# Nanobody Edits Across the Helix and Strand Face of a RelE/ParE-Family Toxin

The target was a RelE/ParE-family toxin from Flavobacteriales, the toxin half of a type II toxin-antitoxin system. The site posed a mixed chemical problem. Its helices offered greasy side chains set among acidic ones, with a few lysines nearby, while a neighbouring strand offered backbone groups for hydrogen bonding. A binder therefore had to fill hydrophobic ground without leaving charges badly matched. The structures and the binding effects described here were all computed, and none was measured.

Target sequence: MEYFIEISEEAKANIEEALNYYSVISTSLKDRFEAELSKSIDLLSKNPLQHQIRYRKIRIAFTSVFPYGIHYIVENEYVYIFNILHTKRFFK

Starting nanobody: QVQLVESGGGSVQAGGSLRLSCAASGNTILIRLMGWFRQGPGKEREGVASISTTPGTTYYTDSVKGRFTISQDNAKNTIYLQMNSLKPEDTAMYFCAGASLSIRTGIDPSKYDYWGRGTQVTVSS

Folding the sequences together gives this model.
């Protein structure tokens, strides 16, 4: 079963902030971050329940190369991504 | 930001074929759904077809089923609309659109955040 992905307005802002941060360092680093994050989100559409519930219904999927966590819940056929945060900013 | 650029429009006789392309650039990770919309002379904008970035689910409005095919490239930042068996009523400005919400039936324009400039398709008798 594959899930539909919804990205919240706050998570969009998180993504834009991160992309801007890496783009200042280099275009290739921004492109790599974007590709790795996109791959992580695609994996959530296929197996979102593999990650342990951390608090209430919230789960966190960590990106492998970059220090980010994808904060999401699963409802029915949807994965709702609420935040994408640097690992030092979890649960602020 | 996200930018969407359509191409492939033009004029063709009824029964002919055209293939539209839409290339997304910028922060394309924000796009979880892409769609084609069209607006004919004196008509409201209507959804034609949609495709989710993942899992790649397609939807078509009834008037184009079996004639039009939406698809995406491996990088999922370009979508195509293969239009076969074209009819004069398919004449319209065709717009590419993108959204951060992935849904099964993506023909509601209010669900889309990003829009292209459009490409004209004209089908003559």

In the starting model, CDR1 of the nanobody lay along the target's helices, CDR2 reached Glu2, Phe4 and Asp42, and CDR3 ran beside the strand containing Phe4 to Ile7. Every edit below was made in the nanobody, on the current lead.

## CDR1 against the helices

The first mutant combined Gly26→Asp + Ile29→Gln + Leu101→Phe + Ser102→Lys. In CDR1, Gly26 only grazed the target's Lys30 and Glu34, whereas Ile29 sat against Glu34, Leu37, Ser38 and Ile41 and made a backbone hydrogen bond to Glu34. In CDR3, Leu101 lay on Glu6, and Ser102 touched Phe4 and paired backbone to backbone with Ile5. This mutant, modelled in complex with the target, was seemingly a weaker binder, and the lead stayed as it was. The new side chains could not be placed reliably; polar Gln29 may have suited the greasy helix surface poorly.

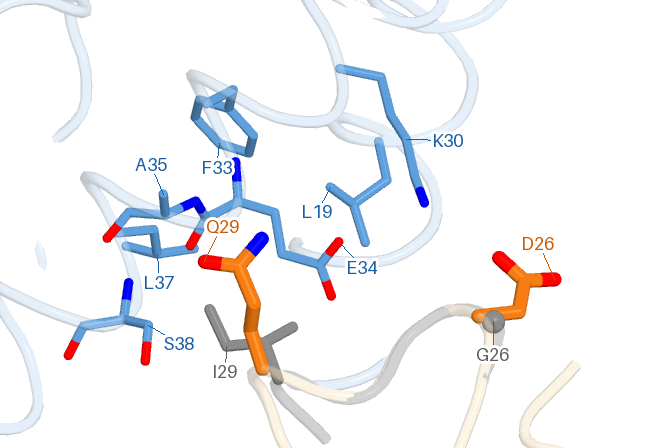
Close-up of Ile29→Gln and Gly26→Asp laid onto the earlier pose, with the old side chains gray, the new ones orange and target residues including Lys30, Glu34, Leu37 and Ser38 blue. Only one of the repeated predictions is pictured each time, with dashes for its possible hydrogen bonds; a bond that most other predictions lack is treated as absent in the text.

Consider next Gly26→Leu + Thr28→Arg + Ile29→Leu + Leu101→Phe. Thr28 had made a backbone hydrogen bond to the target's Glu34, beside the Ile29 contacts. The combination was predicted to worsen binding, so it was not carried forward. No dependable contacts were modelled for the new residues, and nothing separates the four edits.

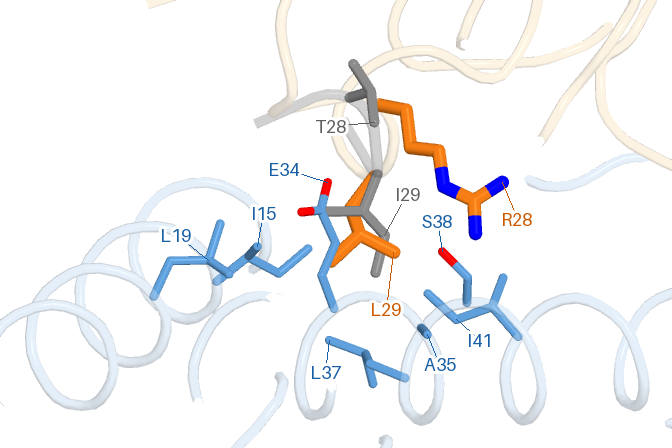
Close-up of Ile29→Leu and Thr28→Arg near target residues including Glu34, Leu37, Ser38 and Ile41.

The third mutant was Ile29→Phe + Pro55→Phe, the second edit replacing a CDR2 proline that rested on the target's Glu2 and Phe4. With both applied, binding was expected to go down, and by a wide margin; the lead stood. The placement was again uncertain. Phenylalanine is bulkier than either residue it replaced, so crowding is a possible cause.

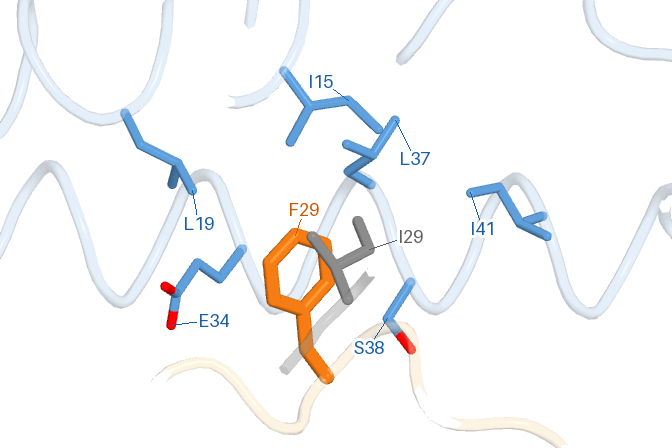
Close-up of Ile29→Phe near target residues including Ile15, Glu34, Leu37 and Ile41.

## Arg32 and the neighbouring loops

Arg32, in CDR1, lay on the target's Ile7 and formed a salt bridge with Asp42. The next mutant paired Arg32→Lys with Ile103→Pro, at a CDR3 position that only brushed Phe4 and Tyr78. Modelled in complex with the target, it was seemingly a weaker binder, and the lead was kept. Lysine retains the positive charge, so charge alone does not explain the result, and the uncertain model offers no further clue.

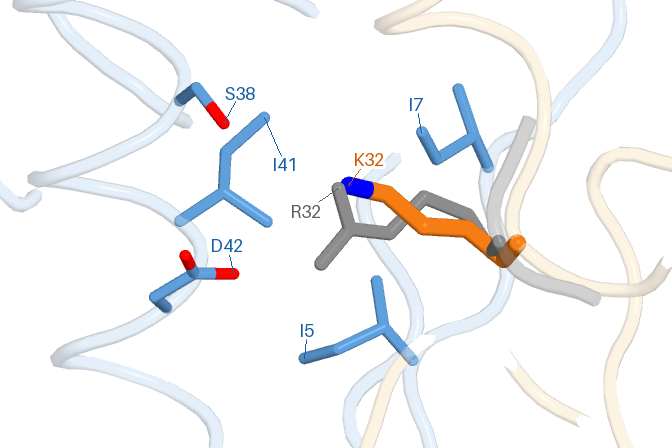
Close-up of Arg32→Lys near target residues including Ile7, Ser38, Ile41 and Asp42.

Consider Arg32→Glu + Ser52→Tyr + Pro55→Ala + Ser102→Gln. Ser52 had made only slight contact with the target's Phe4; the other three positions held the contacts already described. This mutant was predicted to worsen binding greatly and was set aside. Its contacts were unresolved, but Glu32 would put a negative charge where arginine had paired with Asp42, a likely source of repulsion.

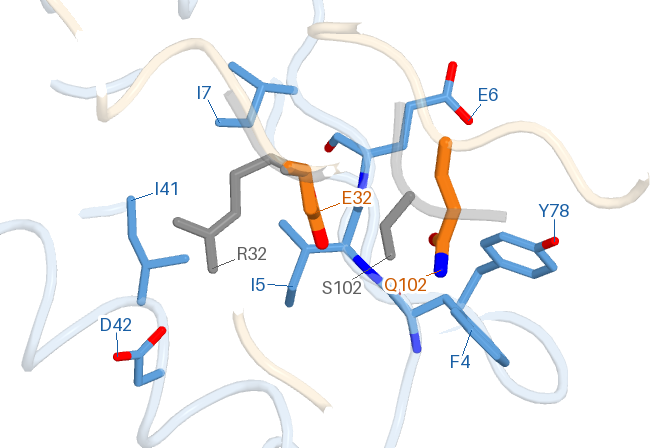
Close-up of Arg32→Glu and Ser102→Gln laid onto the earlier pose, near target residues including Phe4, Ile5, Ile7 and Asp42.

## Charge beside the acidic helix

Ile29→Asp + Ile103→Arg placed an acid at the helix-facing CDR1 position and a base at the lightly touching CDR3 position. With these edits, binding was expected to fall sharply, and the lead did not change. No dependable pose emerged. Asp29 would probably have been unwelcome near the target's Glu34 and among its hydrophobic neighbours.

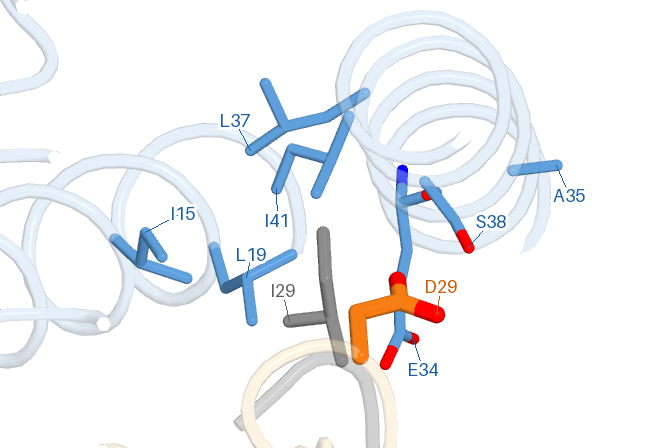
Close-up of Ile29→Asp laid onto the earlier pose, near target residues including Glu34, Leu37, Ser38 and Ile41.

Gly26→Phe + Thr54→Asp came next. Thr54, in CDR2, hydrogen-bonded to the target's Asp42 and rested on Asp42 and Ser45. The mutant, modelled in complex with the target, was seemingly a weaker binder, and was not adopted. The new contacts were uncertain, though Asp54 would set like charge against Asp42.

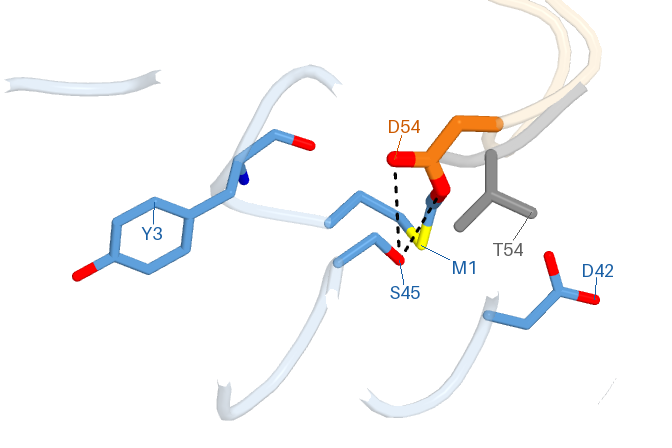
Close-up of Thr54→Asp near target residues including Tyr3, Asp42 and Ser45.

Consider Ile29→Lys + Asp113→Leu. Asp113, in CDR3, had formed a salt bridge with the target's Lys12. The pair was predicted to worsen binding severely, leaving the lead in place. The contacts of the new residues were not settled, but leucine cannot replace the charge pairing with Lys12, which may account for part of the loss.

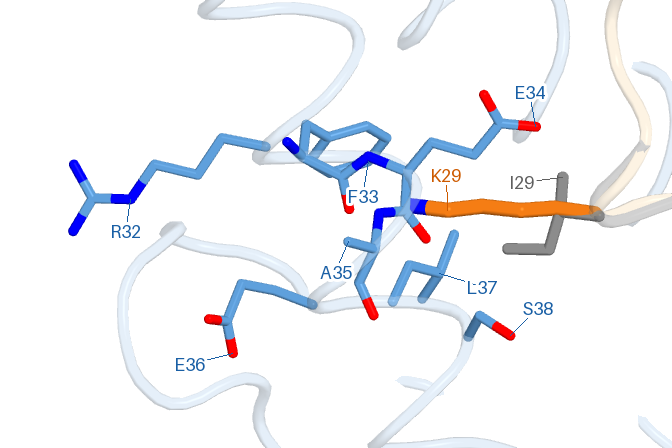
Close-up of Ile29→Lys laid onto the earlier pose, near target residues including Glu34, Leu37 and Ser38.

## CDR3 along the strand

Leu101→Ile + Ser102→Thr changed two neighbouring CDR3 residues, the first lying on the target's Glu6 and the second touching Phe4 and Ile5. With both applied, binding was expected to go up, and this mutant became the current lead. Ile101 kept its contact with Glu6. Thr102 kept the backbone pairing with Ile5 and added a side-chain hydrogen bond to that residue's backbone, though its packing was lost. Arg32 also gained a hydrogen bond to Ser38, while Thr54 lost contact with Ser45 and Thr57 with Phe4. The added hydrogen bonds may have outweighed the lost packing.

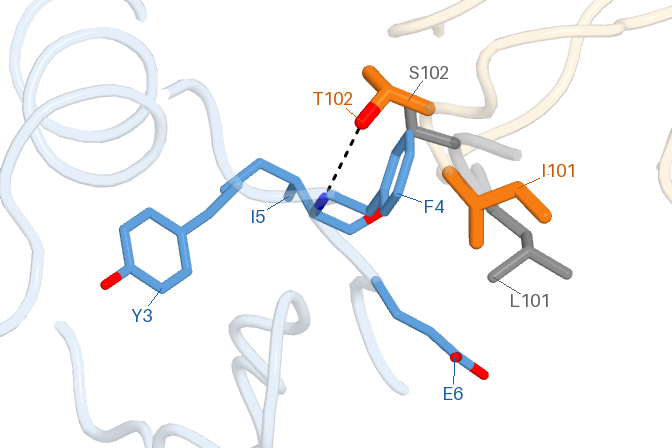
Close-up of Ser102→Thr and Leu101→Ile near target residues Tyr3, Phe4, Ile5 and Glu6.

## CDR2 around Glu2, Phe4 and Asp42

The next mutant carried Ser52→Ile + Thr54→Ser + Pro55→Ser + Asp113→Glu. In the lead, Ser52 had no steady target contact, Thr54 bonded to and rested on Asp42, Pro55 lay on Glu2, and Asp113 paired with Lys12. Modelled in complex with the target, the mutant was seemingly a stronger binder, and all four edits were carried forward. Ile52 now packed against Phe4 and Ser55 hydrogen-bonded to Glu2. Ser54 kept only its packing on Asp42, and Glu113 kept the salt bridge despite lying near the target's Glu9. Elsewhere, Ile29 reached Ile15, and Arg32 reached Ile41 and the backbone of Ser38, but Arg104 lost a salt bridge with Glu77. The hydrophobic match between Ile52 and Phe4 probably helped, though its share is unknown.

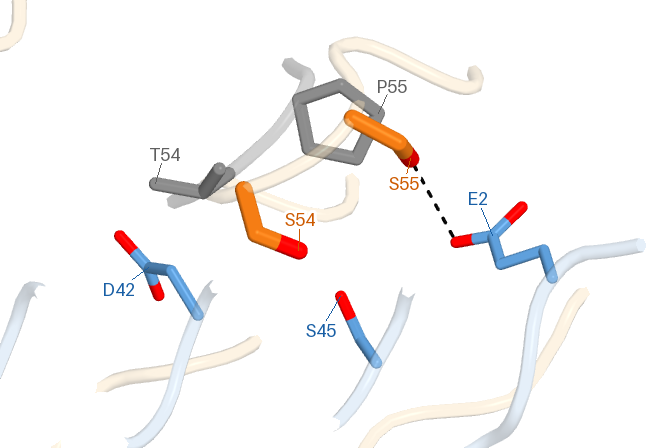
Close-up of Thr54→Ser and Pro55→Ser near target residues Glu2, Asp42 and Ser45.

## CDR1 and the core of the helix contact

Consider Ile29→Val + Ile31→Val. Ile29 now lay on the target's Ile15, Glu34, Leu37, Ser38 and Ile41; Ile31 had no steady contact. The pair was predicted to improve binding, and it became the current lead. Val29 kept the backbone hydrogen bond to Glu34 and its packing on Glu34, Leu37 and Ser38, but gave up Ile15 and Ile41. Val31 still touched nothing steadily. The contacts therefore do not explain the gain; a slightly smaller side chain may simply have fitted better.

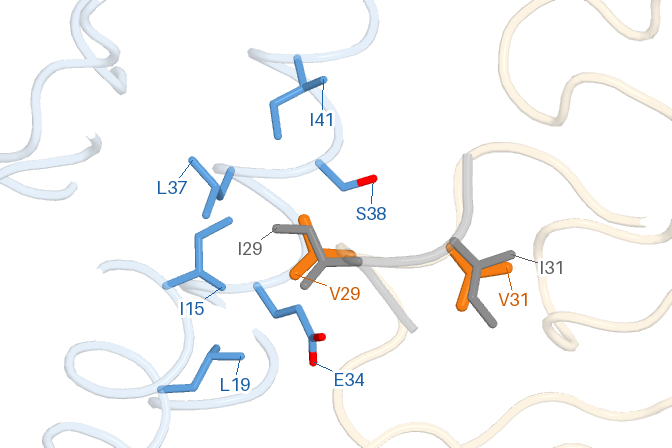
Close-up of Ile29→Val and Ile31→Val near target residues including Ile15, Glu34, Leu37 and Ile41.

The following mutant, Arg32→Lys + Thr102→Ser, altered an arginine that paired with the target's Asp42, lay on Ile41 and bonded to both the side chain and backbone of Ser38. With these edits, binding was expected to go down, and the lead was retained. Lys32 kept the salt bridge, the side-chain bond to Ser38 and the Ile41 contact, and touched Ile7, but lost the bond to Ser38's backbone. Ser102 preserved both of threonine's hydrogen bonds to Ile5, and Ser100 gained a backbone pairing with Ile7. The lost Arg32 bond is the likelier weakness, though the edits were not separated.

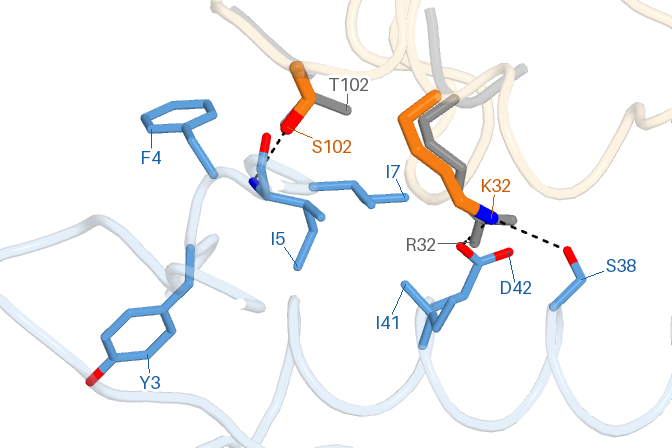
Close-up of Arg32→Lys and Thr102→Ser near target residues including Ile5, Ile7, Ser38 and Asp42.

Arg32→Lys then appeared with Arg104→Trp, at a CDR3 position resting on the target's Phe4. Modelled in complex with the target, this mutant was seemingly a much weaker binder, and the lead stood. Neither new side chain had a trustworthy placement, so the contacts give no reason for the size of the drop.

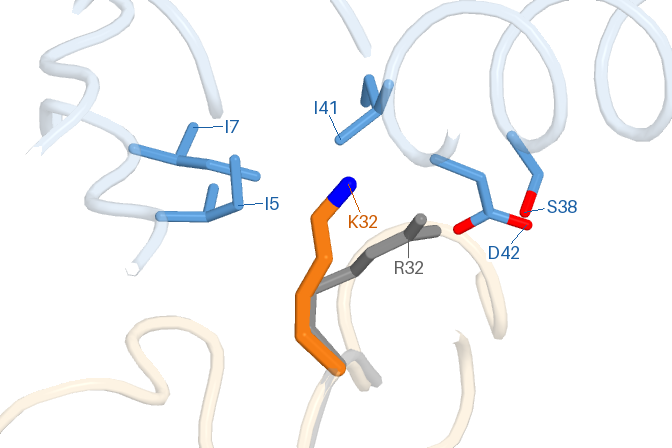
Close-up of Arg32→Lys laid onto the earlier pose, near target residues including Ile7, Ser38, Ile41 and Asp42.

## The polar rim of CDR2 and CDR3

Consider Ser54→Lys + Thr57→His + Ser100→Ala + Arg104→Lys. Ser54 lay on the target's Asp42, Thr57 hydrogen-bonded to Glu2, Ser100 touched Ile7 and bonded to Lys12, and Arg104 rested on Phe4. The combination was predicted to worsen binding and was dropped. Lys54 gained a salt bridge with Asp42, and Lys104 stayed on Phe4. His57, however, lost its steady contact, and Ala100 kept Ile7 but not the bond to Lys12. Those two lost hydrogen bonds may have cost more than the new salt bridge returned.

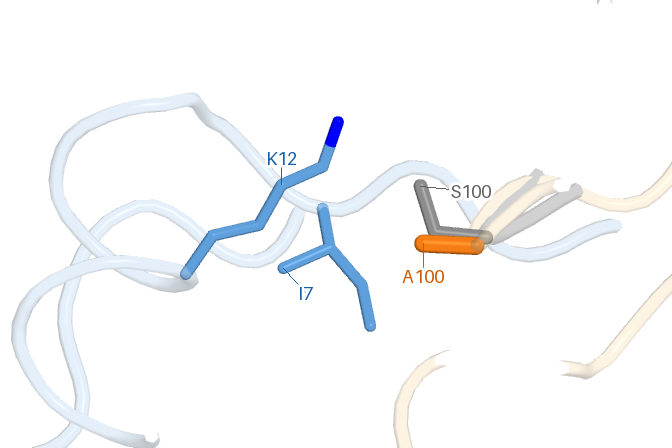
Close-up of Ser100→Ala near target residues Ile7 and Lys12.

Thr57→Ala + Arg104→Ile altered two of the same positions. With both applied, binding was expected to drop steeply, and the lead was unchanged. Ile104 still lay on the target's Phe4, but Ala57 had no steady contact; its side chain cannot form the hydrogen bond that threonine made to Glu2. Ser54 picked up a bond to Glu2, while Val29 lost its backbone bond to Glu34 and its contact with Ser38, and Leu30 lost Ile15. The missing Thr57 bond is a plausible contributor, not a proven cause.

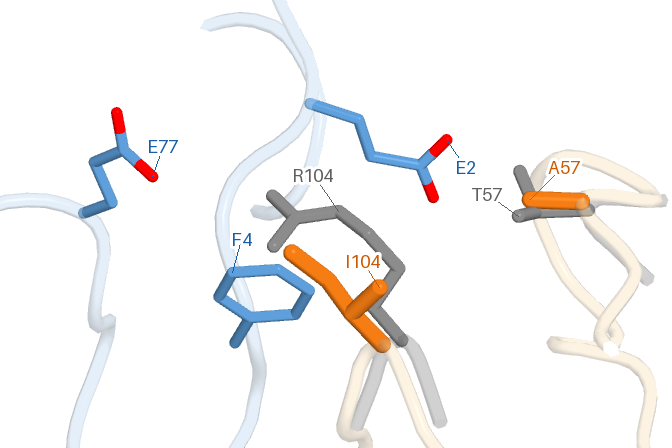
Close-up of Arg104→Ile and Thr57→Ala near target residues Glu2, Phe4 and Glu77.

## The outer end of CDR1, with CDR2 and CDR3

Asn27, in CDR1, rested on the target's Leu19. The next mutant joined Asn27→Arg + Ser54→Glu + Ser100→Asp + Arg104→Lys. Modelled in complex with the target, it was seemingly a far weaker binder, and the lead was kept. This was despite new salt bridges from Arg27 to Glu16 and from Asp100 to Lys12. Lys104 stayed on Phe4 and Ile101 gained Ile5, but Thr28 and Val29 lost their backbone bonds to Glu34, and Val29 lost Leu37. Glu54 also sat close to Asp42, where like charges probably repelled.

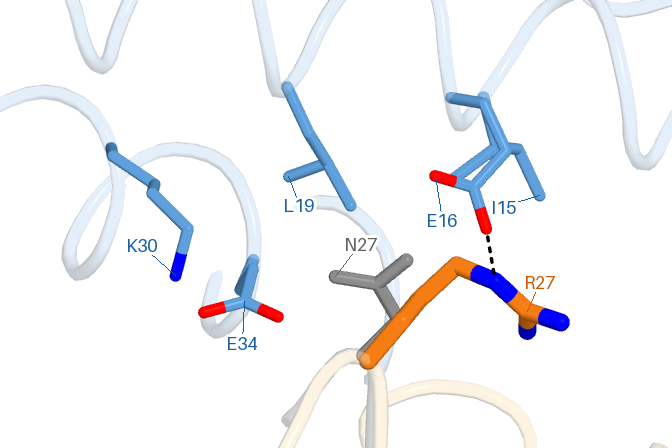
Close-up of Asn27→Arg near target residues including Glu16, Leu19, Lys30 and Glu34.

Consider, finally, Asn27→Asp + Thr102→Lys, the latter replacing the threonine that bonded to the backbone of the target's Ile5. The pair was predicted to worsen binding by a wide margin and was not carried forward. Lys102 kept the backbone pairing and packed on Ile5, with a new salt bridge to Glu2 and a hydrogen bond to Ser45. Asp27 still touched Leu19 but lay near Glu16 and Glu34, an unfavourable match of charge. Contacts from Leu30 to Ile15, Ile52 to Phe4 and Ser55 to Glu2 also disappeared.

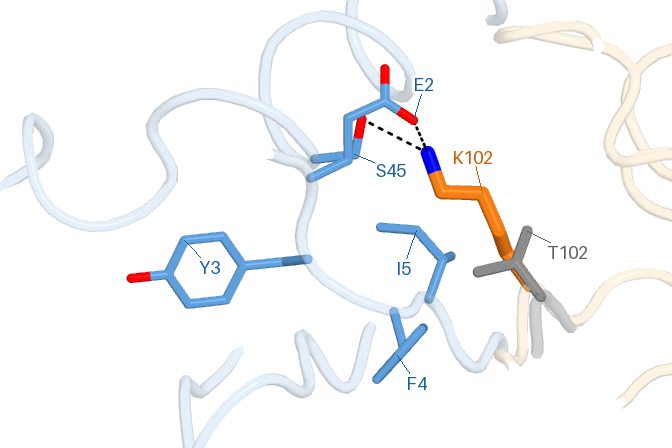
Close-up of Thr102→Lys near target residues Glu2, Tyr3, Phe4, Ile5 and Ser45.

The best design overall was thus the Ile29→Val + Ile31→Val mutant, which also carried the earlier CDR2 and CDR3 edits. It was predicted to bind far better than the starting nanobody.

Final nanobody: QVQLVESGGGSVQAGGSLRLSCAASGNTVLVRLMGWFRQGPGKEREGVASIITSSGTTYYTDSVKGRFTISQDNAKNTIYLQMNSLKPEDTAMYFCAGASITIRTGIDPSKYEYWGRGTQVTVSS

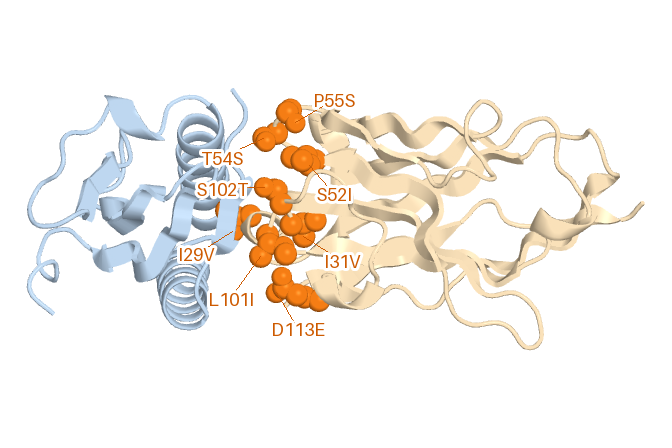
The whole final complex, with the target pale blue, the binder pale orange and the side chains that differ from the start shown as orange spheres.

## What this target wants from a binder

The predictions favor a compact hydrophobic residue at position 29, against the target's Glu34 and Leu37. Valine was in the best design, while glutamine, leucine, phenylalanine, aspartate and lysine appeared only in weaker mutants. They also favor Arg32, facing Asp42 and Ser38: every mutant with lysine or glutamate there fell, though always alongside another edit.

In CDR2, they favor isoleucine at 52 on Phe4, and small hydroxyl residues at 54, 55 and 57 near Asp42 and Glu2. Acids at 54 are best avoided, and even a lysine that paired with Asp42 came in a weaker mutant. In CDR3, the predicted preference is for Ser100, Ile101 and Thr102 along the strand, Arg104 on Phe4, and an acid at 113 for Lys12. Phenylalanine at 101 and lysine at 102 each featured in two weaker mutants.

The broader lesson is that a new salt bridge did not guarantee a predicted gain when other contacts were lost. Because the edits were always made in combination, these preferences remain provisional for any single position.